# Side-chain swaps in a minibinder against a bacterial putative transcriptional regulator

The binder covered a patch of helix, strand and loop on a putative transcriptional regulator from bacteria, where arginines and small polar groups lay beside exposed tyrosine and isoleucine side chains. All structures here were predicted, and binding outcomes were computed from them rather than measured.

Target sequence: MVRNFPEPEIFTLNCPTQQVLDIIGNKWSVIVLYCLAYGSKRYTQIQRRIEGISQKVLTQTLRNLERNGLIERKTNLQSSVGIEYSLTVLGESLIETLLEIADWSRVNFEEVCTARDLYDENN

Starting binder, 78 residues: SPPMTVDERDDLFQDFVGINDISDDEAAEDKSALMTVLRDLEGASPEEIRAYLEGELGITPAADHLVALALLYLRSQQ

This is the structural model for those sequences.
């Protein structure tokens, strides 16, 4: 199939699409965003929720997501002085886009596995 | 409202360790220093806490984050 709309500027270094892919191309960034889609959380709550994430990686991931405006820190004004992380409005909009990728994965992952198995069998 | 419990304090300390990516060895020293500050200082200013950490406990230089957490601990007693 040949696409009949203009080719996007995805092949130019530092274009917006490539820069966003640098943020979400790390699986931990996407997993942390999904974690926070279910409500704001303190650091240790995020770490316990995400199997296999190290302190170093979680800290770096949170800083990068905050630097890019996808999450923010909030102080609980009602009961605690602890710091919680939550999605920004921008972060919420990105999650909606990432859900389409998750849907594609759920529907098509068996076919991906079949192709991989066939490839590996033809060593 | 009641003062912060030991468990609530430990949770806040663990958040502090994670947020600042503090090593296990440094975390143990920082926790010990915070407990000493809590025991020995009442109504202390940030400058007094820093001087105590550096002068009495030998933590040189005292990190801004440690001073801030010590203040949080002291104020949570009230």

The starting binder met the target through helix 1 and the loop after it. Each variant was made from, and compared with, the working design, meaning the best one up to that point.

## D15E, I19K and I22L

For predicted binding, D15E, I19K and I22L together were very harmful. Binder D15 had lain against target R42 and Y43, forming a salt bridge with R42 and hydrogen bonds with T44. Binder I19 had rested on target Y43 and I83, and the backbone of binder I22 had hydrogen-bonded to target Q55. The variant had no reliable pose. A longer acid or a charge on a hydrophobic patch could be responsible, but the effects were not separated.

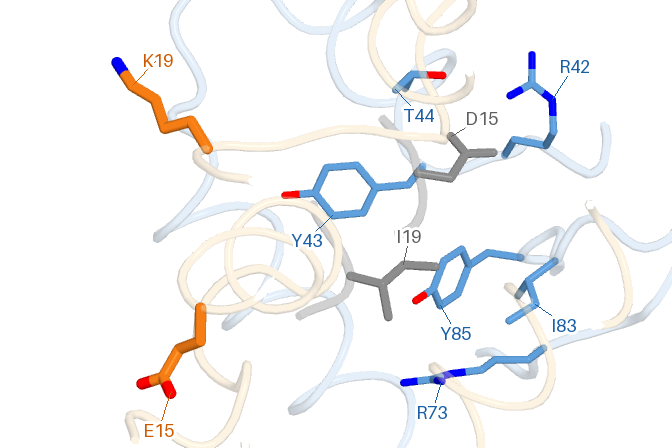
I19K and D15E laid onto the earlier pose, with old side chains gray, new ones orange and target residues, including R42, Y43, T44 and I83, blue. Each close-up shows one of several predicted models, with close polar atoms joined by dashes; the discussion ignores those that don't recur across predictions.

## D15P, D21S and I22M

As a result of D15P, D21S and I22M, predicted affinity fell sharply. Binder D21 had hydrogen-bonded to target Q55 and leaned on T59, and serine may be too short to do the same. Proline removed the acid at binder position 15 and may also have distorted helix 1. No dependable complex emerged to distinguish these possibilities.

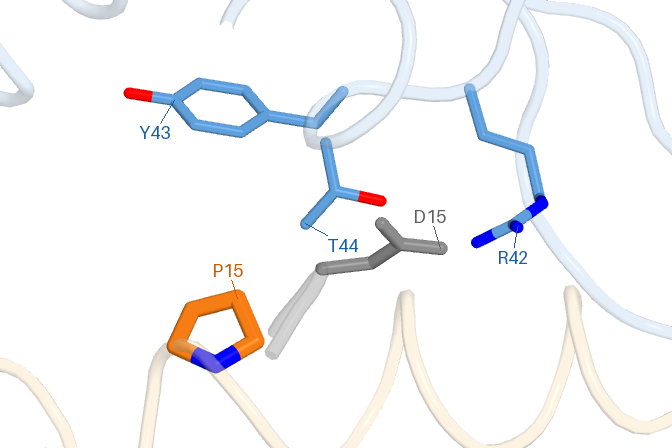
D15P laid onto the earlier pose beside target R42, Y43 and T44.

## I19Q, I22Y and L72M

With I19Q, I22Y and L72M, modelled binding weakened greatly, and the binder's placement became uncertain. Glutamine put a polar amide where binder I19 had covered target Y43 and I83, while tyrosine added bulk near target Q55. Binder L72, in helix 4, had made no consistent contact. The interface swaps seemed the likelier causes.

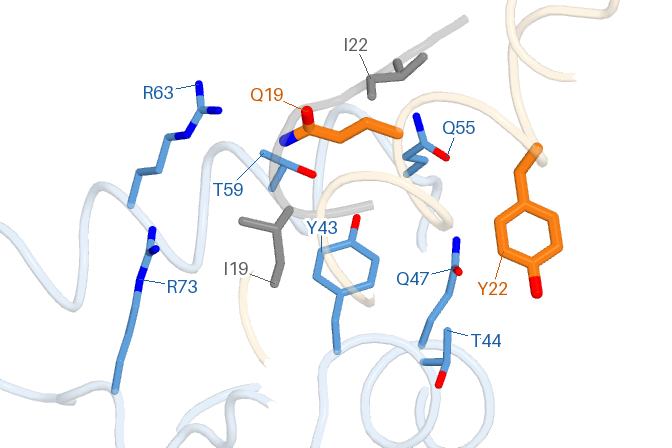
I19Q and I22Y laid onto the earlier pose near target Y43, Q55, T59 and R63.

## V17R, N20H and L72R

V17R, N20H and L72R were predicted to be highly damaging to binding. Binder V17 had only grazed target Q55, and binder N20 had only grazed target R63, so little direct contact was at stake. Adding arginines opposite an arginine-rich surface may have caused repulsion, though there was no trustworthy pose to support this.

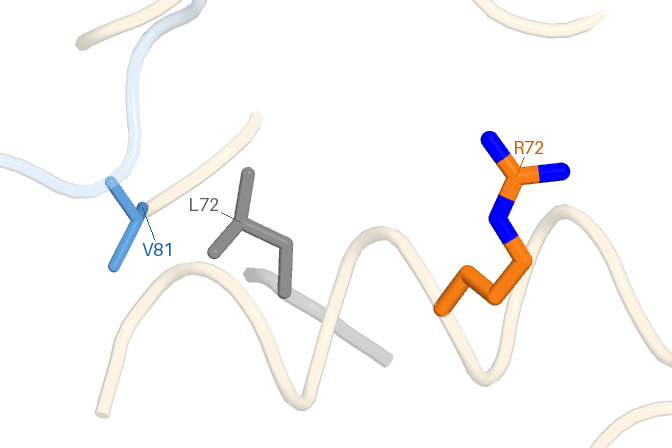
L72R laid onto the earlier pose near target V81.

## I19E, N20E and D21F

As a result of I19E, N20E and D21F, computed affinity dropped steeply, leaving no settled pose. Acids might seem suited to a basic target, but binder position 19 had faced the ring of target Y43 and the hydrocarbon of I83. Phenylalanine also removed the binder side chain that had bonded to target Q55. Either mismatch could have contributed.

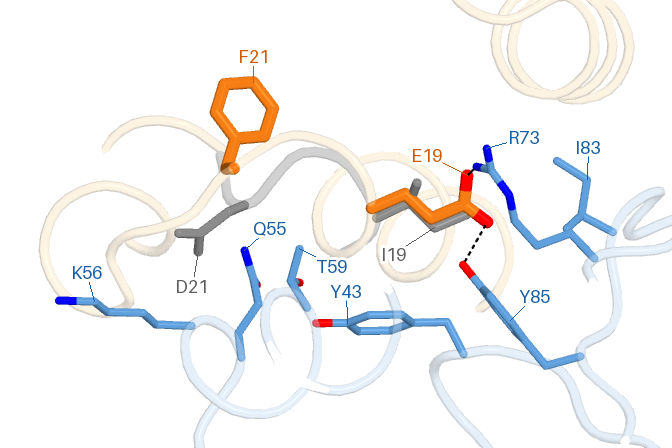
I19E and D21F with target Y43, Q55, T59 and I83.

## G55E

With G55E, predicted binding held about steady. Binder position 55, in helix 3, made no lasting target contact as either glycine or glutamate, which probably explained the tolerance. The swap was not carried forward.

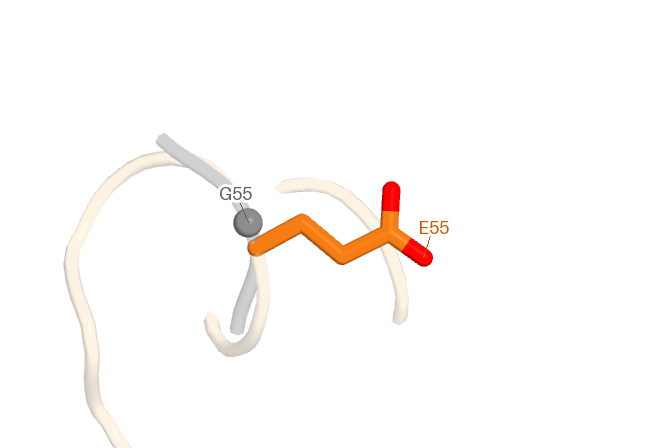
G55E with the old binder laid onto the new pose and no target residue close enough to draw.

## D21F

For modelled binding, D21F alone was severely harmful. The aspartate in the binder's loop had bonded to target Q55 while lying against T59, and without it the binder could not be placed reliably. A bulky ring lacking hydrogen-bonding groups appeared to suit this polar spot poorly. A large loss thus did not require the accompanying I19E and N20E tried earlier.

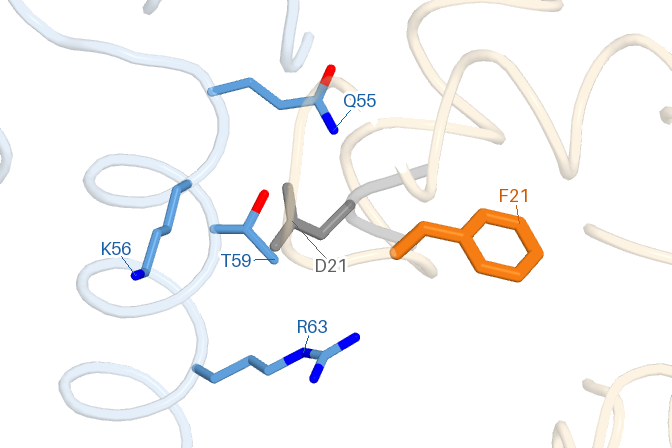
D21F with target Q55, K56, T59 and R63.

## D11T, L12Q and V17E

Following D11T, L12Q and V17E, expected affinity decreased greatly, and no clear pose remained. Binder D11 had formed a salt bridge with target R42, while binder L12 and V17 had brushed target G82 and Q55, respectively. Losing the charge pair may have mattered, as may making two hydrophobic positions in helix 1 polar.

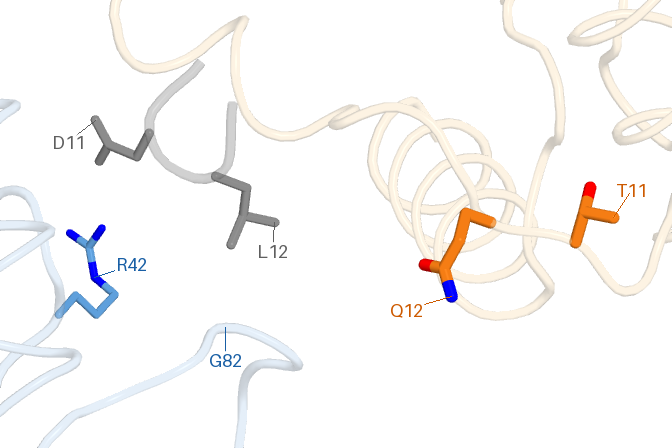
D11T and L12Q laid onto the earlier pose beside target R42 and G82.

## G18F

With G18F, predicted binding became far weaker. The backbone of binder G18 had hydrogen-bonded to target T59, with helix 1 lying close to the surface. The variant gave no convincing complex, probably because a phenyl ring could not fit where there had been no side chain.

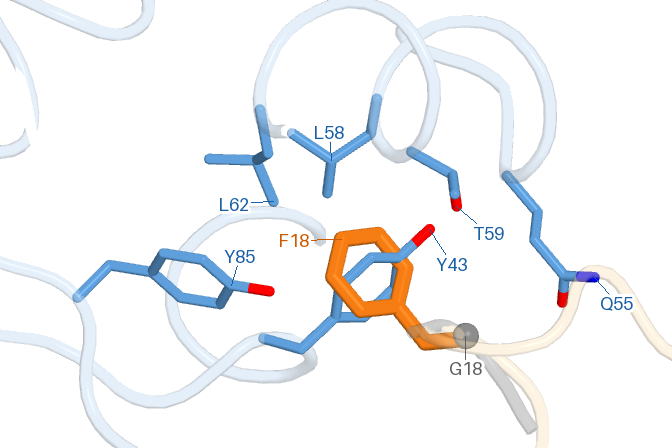
G18F laid onto the earlier pose among target Y43, Q55, L58, T59, L62 and Y85.

## Q14L

Q14L was very detrimental to computed binding. Binder Q14, in helix 1, had made only glancing contact with target T44, yet the leucine variant lacked a reliable pose. The contacts did not explain a loss this large.

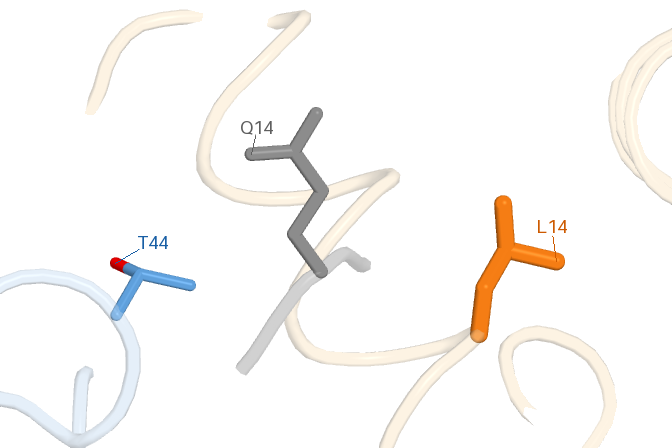
Q14L laid onto the earlier pose beside target T44.

## I19L

As a result of I19L, modelled affinity fell heavily. Binder I19 had nestled against target Y43 and I83, with its backbone hydrogen-bonded to R63. Leucine kept the size and hydrophobicity but moved the branch point, and the pose became uncertain. This suggested that the site depended on the exact shape of the side chain.

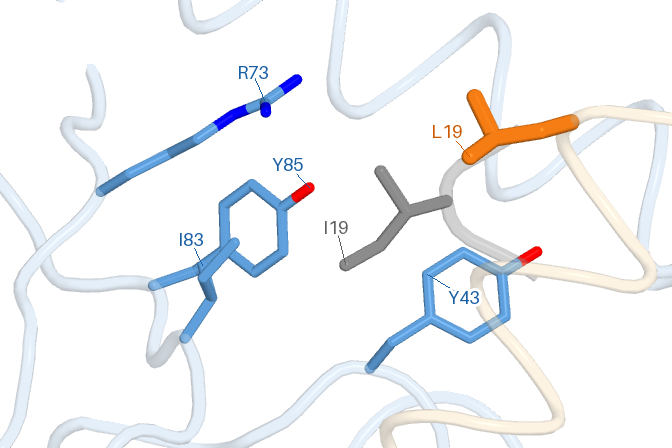
I19L laid onto the earlier pose near target Y43, R73, I83 and Y85.

## H65F

With H65F, predicted binding improved greatly. Binder H65, in helix 4, had made no consistent contact, whereas phenylalanine settled against S80 and V81 in a target loop. The less polar ring probably suited the exposed valine and gave the binder a foothold beyond helix 1. The salt bridge from binder D11 to target R42 was lost along the way. This variant replaced the start as the working design.

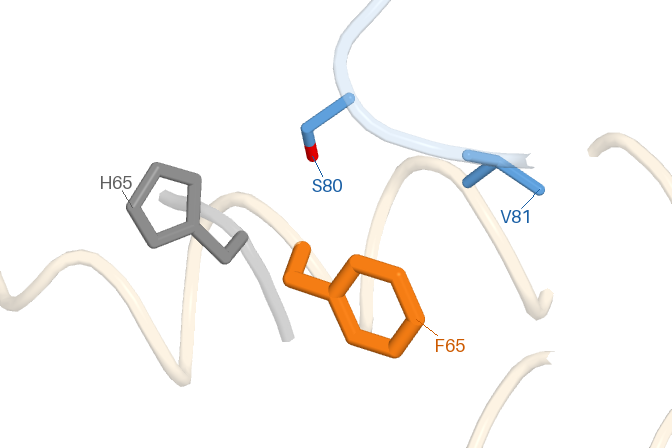
H65F beside target S80 and V81, with the old binder laid onto the new pose.

## L53F

For expected binding, L53F was strongly unfavorable. Neither residue at this position in binder helix 3 steadily touched the target. Elsewhere, binder F65 traded target V81 for I83, and binder D11 regained its salt bridge with target R42. The larger side chain may have altered the binder's internal packing and shifted helix 4. The swap was dropped.

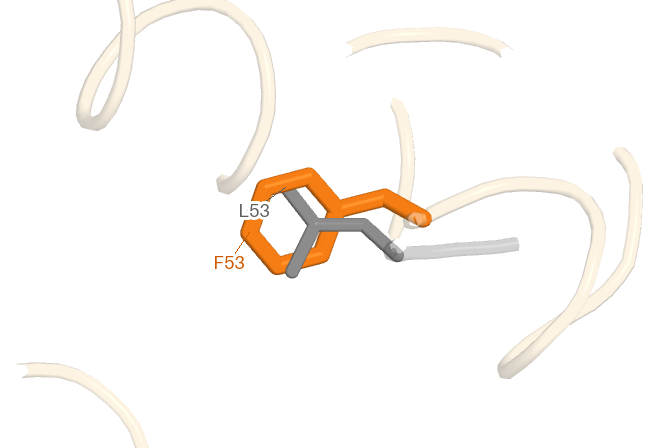
L53F with the old binder laid onto the new pose and no target residue within drawing range.

## K31E, A68S and R75E

As a result of K31E, A68S and R75E, predicted affinity increased. In binder helix 4, A68 had skimmed target S79 and V81, while serine sat against target Q78. Binder positions 31, in helix 2, and 75, in helix 4, had no stable contact before or after, but turning both from basic to acidic may have suited the positively charged site. No swap could be credited alone, and all three entered the working design.

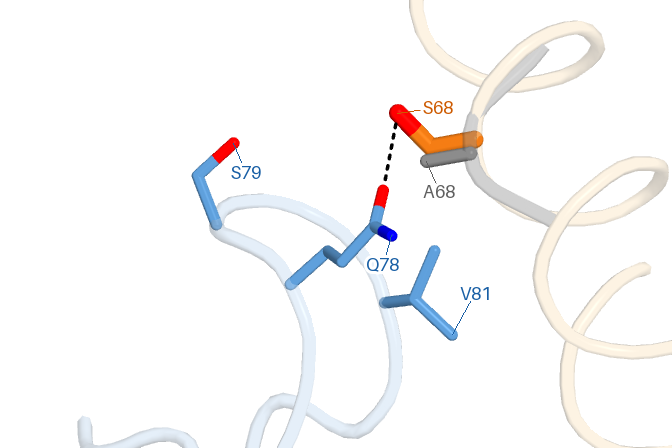
A68S with target Q78, S79 and V81.

## D11T

With D11T, computed binding weakened sharply. In the working design, binder D11 now formed a salt bridge with target R48, whereas threonine only brushed target R42 and T44. Binder F65 also lost contact with target S80, as did binder L69 with target V81. The acid may therefore have helped seat the whole binder, and it was retained.

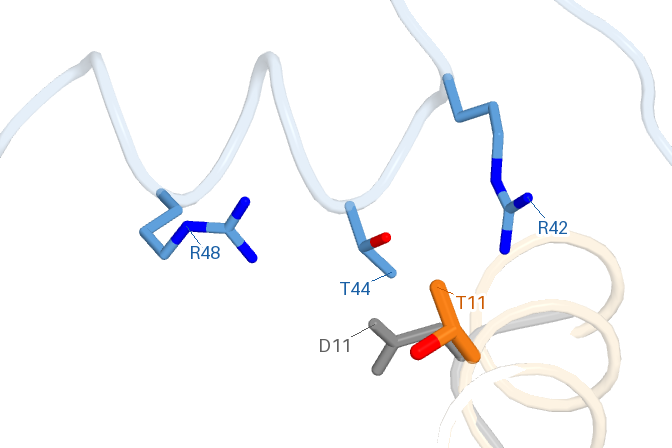
D11T with target R42, T44 and R48.

## G18V

G18V was predicted to harm binding severely. Binder G18 had again offered a backbone hydrogen bond to target T59, and the valine variant had no dependable pose. Because valine fared poorly just as the much larger phenylalanine had, the position probably left very little room for a side chain.

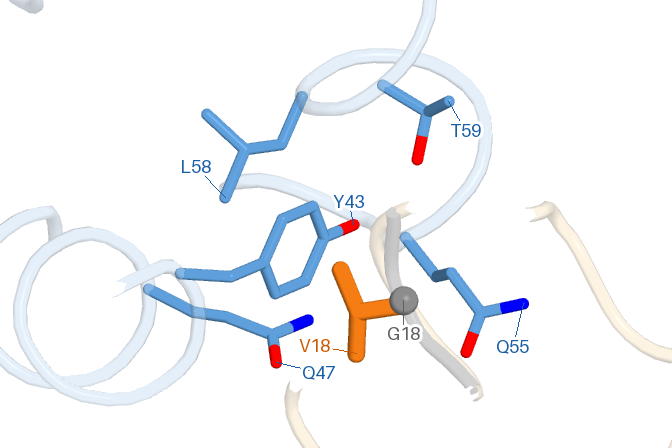
G18V laid onto the earlier pose near target Y43, Q47, Q55, L58 and T59.

## The resulting design

The best design carried K31E, H65F, A68S and R75E. It was predicted to bind far better than the start, and its interface was modelled with confidence.

Final sequence: SPPMTVDERDDLFQDFVGINDISDDEAAEDESALMTVLRDLEGASPEEIRAYLEGELGITPAADFLVSLALLYLESQQ

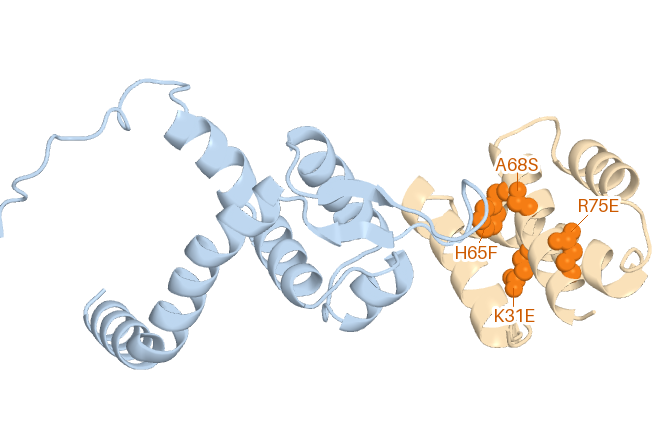
The whole final complex, with the target pale blue, the binder pale orange and the side chains changed by K31E, H65F, A68S and R75E as orange spheres.

## What the target wanted from a binder

In binder helix 1, the predictions favored acids at D11, paired with target R48, and D15, engaging target R42, Y43 and T44. They also favored glycine at binder position 18, close to target T59, and isoleucine at 19, against target Y43 and I83. In the following loop, the small polar D21 and the backbone of I22 held target Q55.

Binder helix 4 did best with a hydrophobic ring at position 65, against target S80 and V81. Binder S68, L69 and L72 met target Q78, V81 and L77, respectively, and binder L12 lay against target R42 and V81. Extra negative charge outside the interface may have helped, though it was favorable only in combination with A68S.

The predictions argued against bulk at binder positions 18, 21 and 53, removal of the acid at 11, and leucine in place of Q14 or even the closely related I19.